# Mutations in a minibinder modelled against a mycobacterial serine/threonine protein kinase

A glutamate at the rim of a hydrophobic pocket marks this site on the target, a serine/threonine protein kinase from Mycobacterium. The starting design, a 68-residue minibinder, hydrogen-bonds to that glutamate and places a phenylalanine from its first helix in the pocket.

Target sequence: MVAVAACGGAAVLSSTANSAAAPSGKLMEMLPPGFSSANCVEKQASGPAVERVTCDQNSDTSGPSYALFLLYANSSDLASEFKTGPAAGGYKVSSTCPGGKGSPADWSEGSSQTAGQVECAVSSEGYPTVIWSDTSKLRVGVLEGKGQTIDSLFKWWSEKA

Starting binder sequence: QLSGFSSFLMARLVRQFRERVAEGNGTFREVFERLVRENADALSFLDEDQFDAFRRFFRDEYADVRAQ

All structures and effects described here are computed predictions, and binding has not been measured. Each variant is made from and compared with the parent sequence, meaning the best design up to that point. Mutations are always in the binder.

(1) A11L enlarges an alanine in helix 1 that rests against target L68. Computed binding goes down. The leucine reaches target Y66 and Y91 as well as L68, but the binder shifts. Its N-terminal loop gains contacts with target S46 and G47, while binder S7, F8 and L9 lose theirs with target A49, E81 and A88, respectively. The added bulk probably unseats the helix.

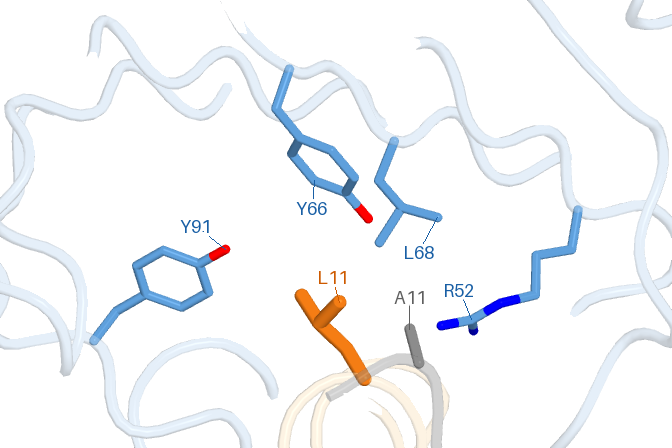
A11L near target R52, Y66, L68 and Y91, with the old side chain in gray, the new one in orange and target residues in blue. These views use one predicted model apiece and draw its polar contacts as dashes; the discussion ignores those that don't recur across predictions.

(2) A11Y puts an aromatic ring at the same position, facing target L68. The variant scores below the parent sequence. The tyrosine touches target T54 and L68, and binder R12 and R15 gain polar contacts, but binder S6 and S7 lose their hydrogen bonds to target E81 and A49. Both substitutions suggest that this position has little room to spare.

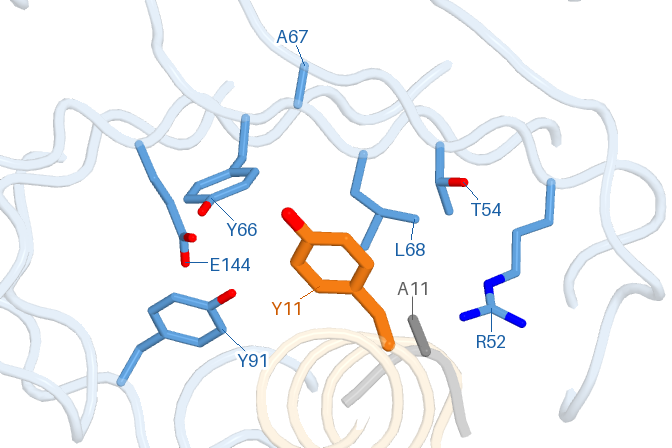
A11Y among target residues including T54, Y66, L68 and Y91.

(3) D49M replaces an aspartate in helix 3 that has no lasting contact with the target. The mutation is predicted to be tolerated, with no gain, and is not kept. Although the binder shifts, the methionine also finds no steady partner, which may be why losing the charge matters little.

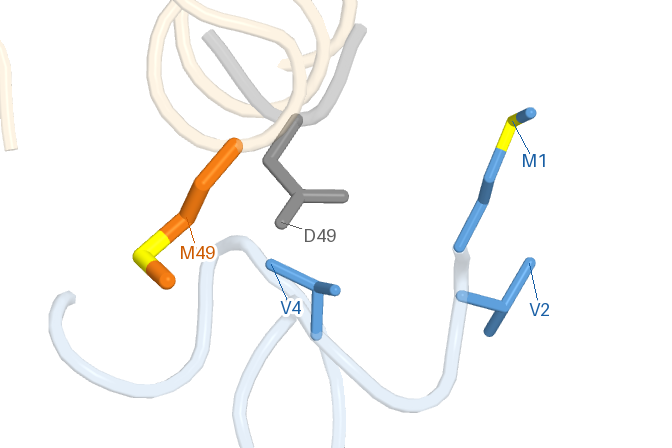
D49M with target M1, V2 and V4.

(4) S6V changes the loop serine just before helix 1, which hydrogen-bonds to target E81. The modelled interaction gets weaker. The binder adopts a different pose, with the valine against target A88. Valine has no hydroxyl to offer a carboxylate, so the mutation probably removes a bond that helps orient this design.

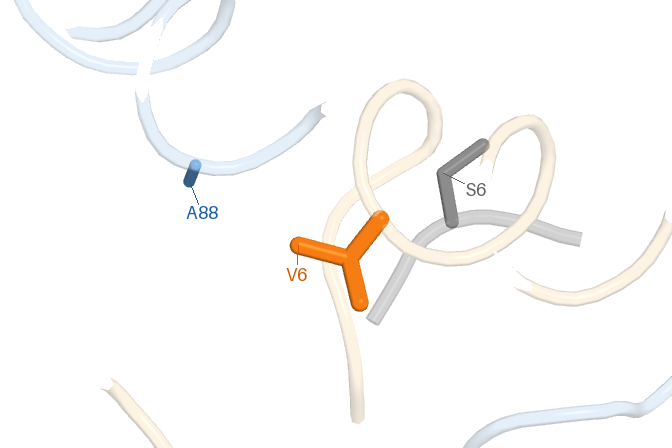
S6V beside target A88, with the old binder laid onto the new pose.

(5) F8L and F45Q are made together. Binder F8 occupies the pocket formed by target L70, E81, G85, P86, I131, V140 and V142, whereas binder F45, in a loop, makes no consistent contact. Computed binding is essentially unchanged, and neither mutation is retained. The leucine keeps target L70, G85 and P86 but falls short of I131, V140 and V142. Its backbone hydrogen-bonds to target E81, and binder F57 gains contact with target S46, which may offset the lost packing. Binder Q45 stays unengaged.

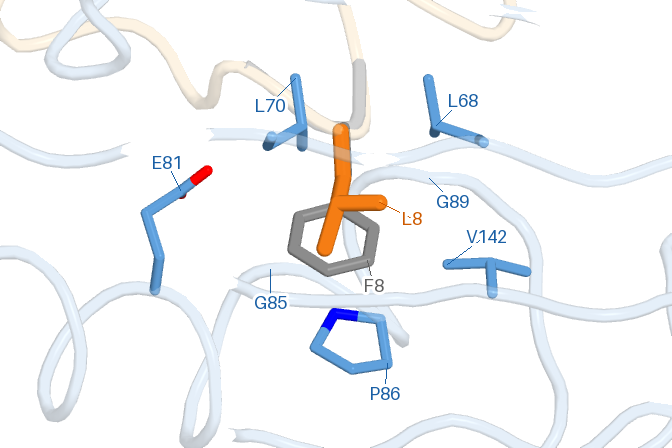
F8L among target residues including L70, E81, G85, P86 and V142.

(6) D49W and F57W introduce tryptophans into helix 3, where D49 has no regular partner and F57 lies against target L13 and Q44. The variant scores level with the parent sequence, which stays in place. Binder W49 remains free, and W57 only grazes target S46 and R52. Neither large ring appears to find a surface that buries it.

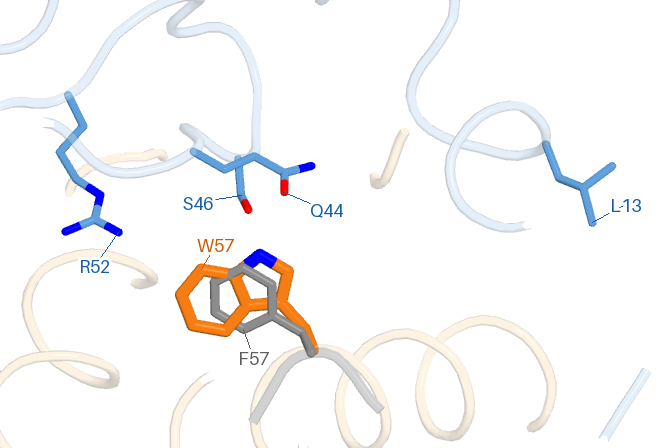
F57W with target L13, Q44, S46 and R52.

(7) R15M replaces a helix 1 arginine that lies along target Y66 and forms a salt bridge with target E144. Computed binding goes down sharply. The methionine still touches Y66, but the salt bridge is gone and the pose shifts. The likely cause is the loss of a charged interaction with nothing gained in exchange.

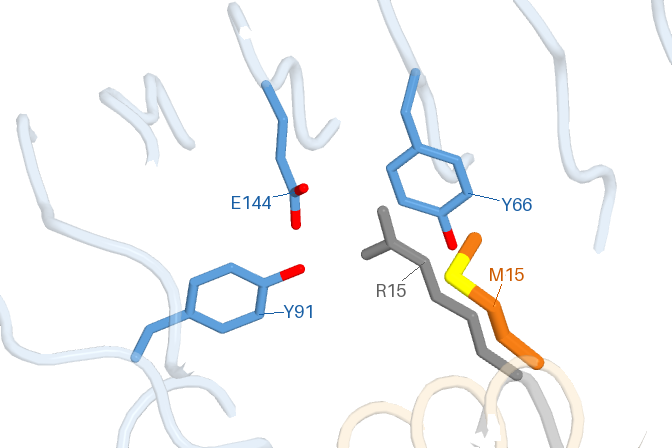
R15M with target Y66, Y91 and E144.

(8) L2K places a charge in the N-terminal loop, where the leucine has no stable target contact. The modelled interaction is about as strong as before, and the mutation is not carried forward. The lysine is likewise unpaired, although a shift brings binder F5 against target L13. This side chain seems to contribute little.

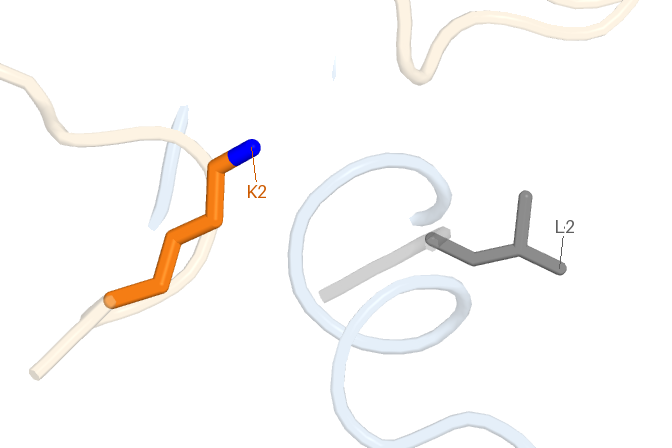
L2K, with the old binder laid onto the new pose and no target residue close enough to draw.

(9) L2A and R15L change that same loop leucine and the arginine that contacts target Y66 and E144. The pair is predicted to weaken binding. Binder A2 makes no steady contact, L15 keeps only target Y66, and binder F57 loses target Q44. As in variant 7, the uncompensated loss of the salt bridge is a plausible cause, though the two mutations are not tested separately.

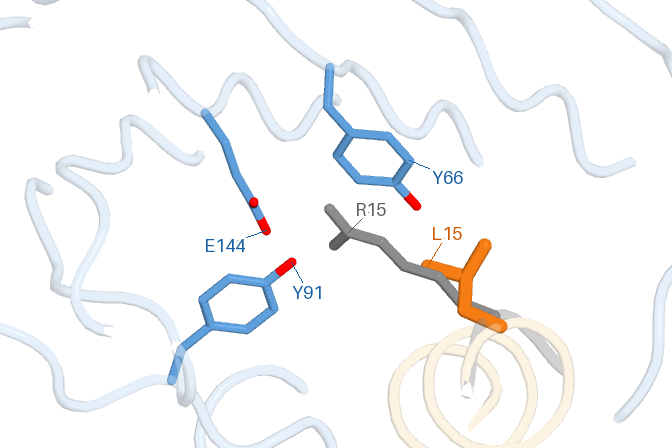
R15L with target Y66, Y91 and E144.

(10) D52L exchanges another helix 3 aspartate, also without a persistent target contact, for a hydrophobic residue. Computed binding holds about steady, so the parent sequence stands. The pose shifts without bringing the leucine into the interface, and its nonpolar surface presumably goes unused.

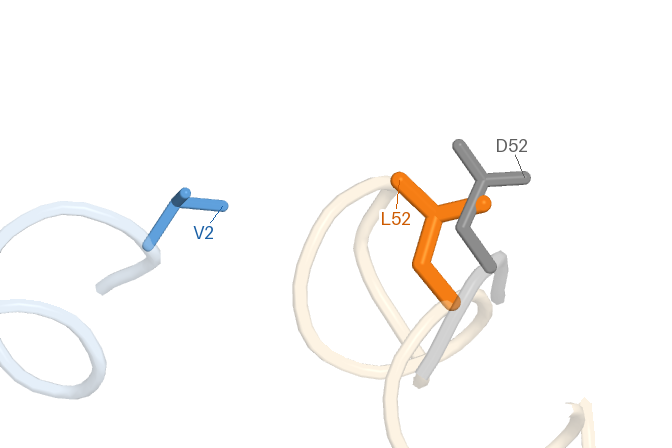
D52L with target V2.

(11) R18W and A53I alter a helix 1 arginine close to the like-charged target K43 and a helix 3 alanine that brushes target V2. The combination is predicted to be damaging. The binder takes a different pose in which neither new side chain holds a contact. Any relief of charge repulsion seems to be outweighed by this rearrangement, which cannot be assigned to either mutation alone.

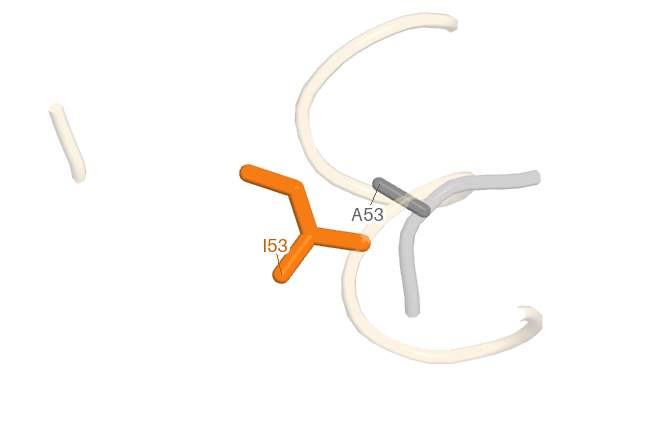
A53I, with the old binder laid onto the new pose and no target residue near enough to show.

(12) F57I substitutes a branched aliphatic side chain for the helix 3 ring that contacts target L13 and Q44. The variant scores above the parent sequence and takes its place. The binder shifts, and the isoleucine makes only glancing contact with target S46. The contacts do not explain the gain, although a smaller side chain may let the binder settle more comfortably.

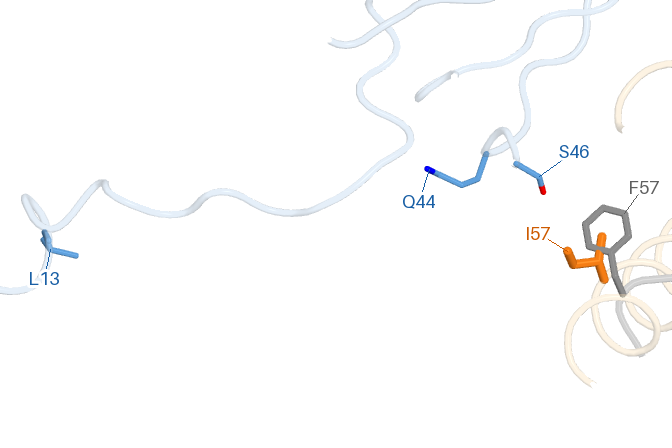
F57I with target L13, Q44 and S46.

(13) I57L swaps the new isoleucine, which skims target S46, for its isomer. Computed binding hardly moves, and I57 is retained. The leucine touches S46 just as lightly, suggesting that the position of the branch is unimportant here.

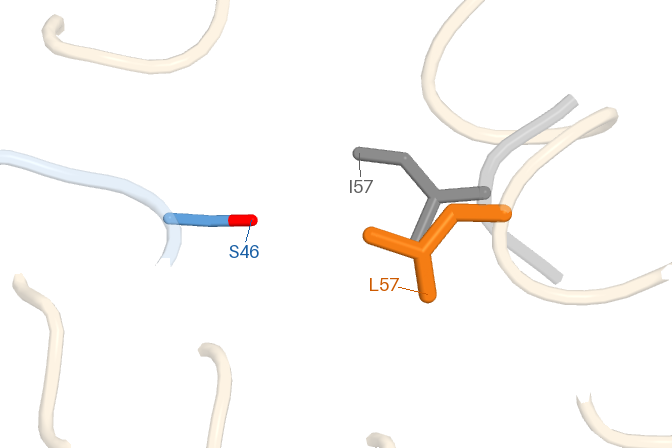
I57L beside target S46.

(14) L9E puts an acid in place of the helix 1 leucine that leans on target A88. The change is predicted to be tolerated but brings no advantage, so L9 stays. The glutamate also rests on A88, probably because its methylene groups can supply the same modest contact.

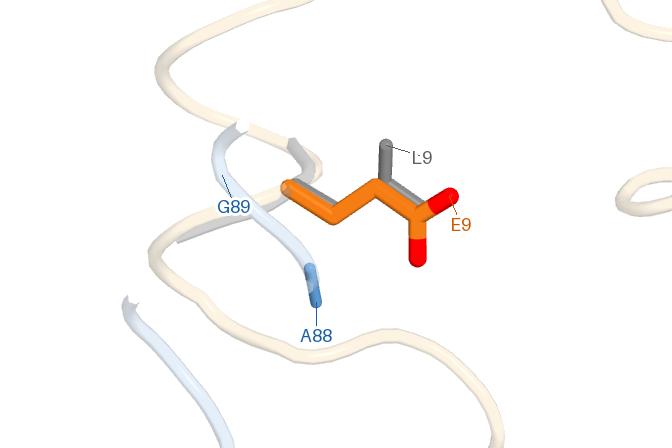
L9E with target A88 and G89.

(15) F8W enlarges the ring that sits in the pocket, between target E81, G85 and P86 on the helical side and L70, I131, V140 and V142 on the strands. The mutation is predicted to strengthen binding and enters the parent sequence. The tryptophan keeps much of this packing, adds target A88 and Y91, and hydrogen-bonds to target Y72 and E81. As the pose shifts, binder S6 releases target E81 and binder S7 releases target A49 and L70, while new hydrogen bonds join binder F5 to target S46 and G47, and S7 to S46. An indole, with its broad face and NH donor, seems well matched to a hydrophobic pocket with a polar edge.

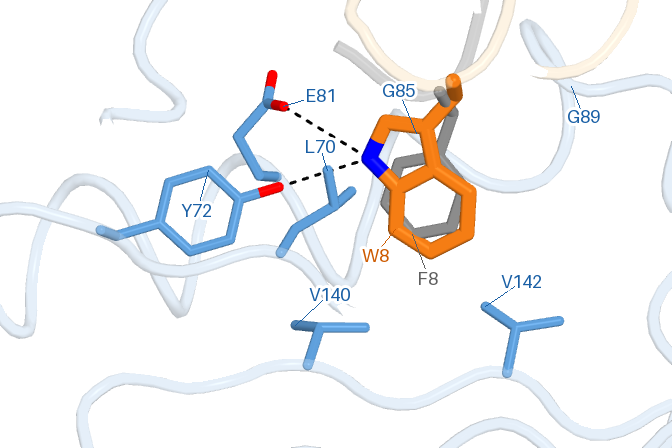
F8W among target residues including L70, Y72, E81, V140 and V142.

(16) R15Y and D60E replace the arginine that contacts target Y66 and E144 and a helix 3 aspartate with no fixed partner. The modelled interaction gets stronger, and both mutations are carried forward. The tyrosine lies against target Y66, E125 and Y127, while binder E60 remains unengaged. Binder R12 gains a hydrogen bond to target Y91, along with packing and a salt bridge to target E125. Unlike methionine or leucine, tyrosine may repay the lost salt bridge through wider packing and these new R12 contacts, but its effect is not isolated from that of D60E.

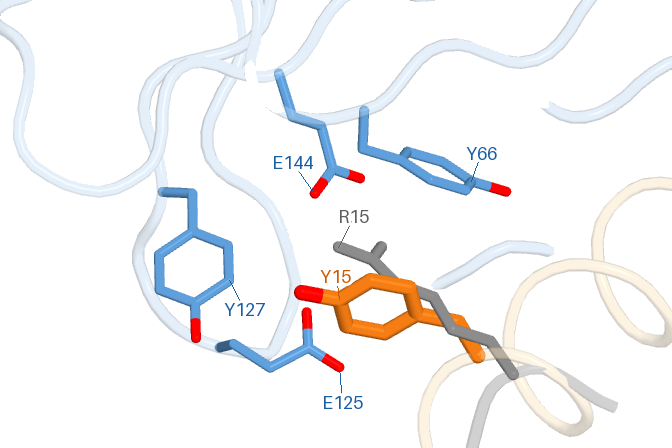
R15Y with target Y66, E125, Y127 and E144.

(17) E61L changes a helix 3 glutamate that forms a salt bridge with target K43. The variant scores far below the parent sequence, and E61 is kept. The leucine has no lasting contact, and the binder shifts so that its A11, R12 and Y15 lose packing against target R52, E125 and Y127, respectively. The salt bridge probably helps hold the whole binder at an angle that seats helix 1.

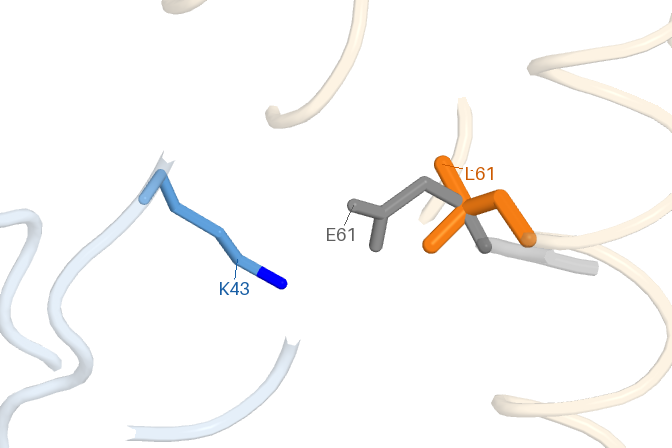
E61L beside target K43.

The best design is variant 16, which carries F8W, R15Y, F57I and D60E. Its computed binding is far above that of the starting design, and its interface is predicted with confidence.

Final binder sequence: QLSGFSSWLMARLVYQFRERVAEGNGTFREVFERLVRENADALSFLDEDQFDAFRRIFREEYADVRAQ

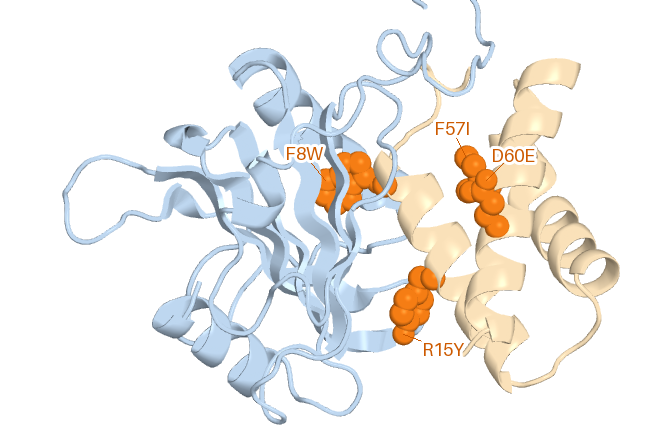
The final complex, with the target in pale blue, the binder in pale orange and side chains that differ from the start as orange spheres.

The predictions favor a binder that presents one face of helix 1 to this target. At position 8 they prefer tryptophan, which fills the pocket lined by target L70, I131, V140 and V142 and hydrogen-bonds to target Y72 and E81. Position 11, against target R52 and L68, does best as a small alanine. Binder R12 supplies a positive charge for target E125 and E144, and tyrosine at position 15, tested only alongside D60E, offers a ring to target Y66 and Y127.

Polar contacts surround this core. The binder's N-terminal loop and S7 hydrogen-bond to the target loop at S46 and G47, binder Q16 bonds to target S124 and E125, and binder E19 pairs with target K146. On helix 3, the predictions favor an acid at position 61 for target K43, and isoleucine or leucine over an aromatic ring at position 57.

They disfavor bulk at position 11, aliphatic replacements at positions 15 and 61, and valine at position 6, at least while the serine there bonds to target E81. The combination of R18W and A53I also fares poorly, and hydrophobic residues at binder positions 49 and 52, which do not engage the target, bring no predicted benefit.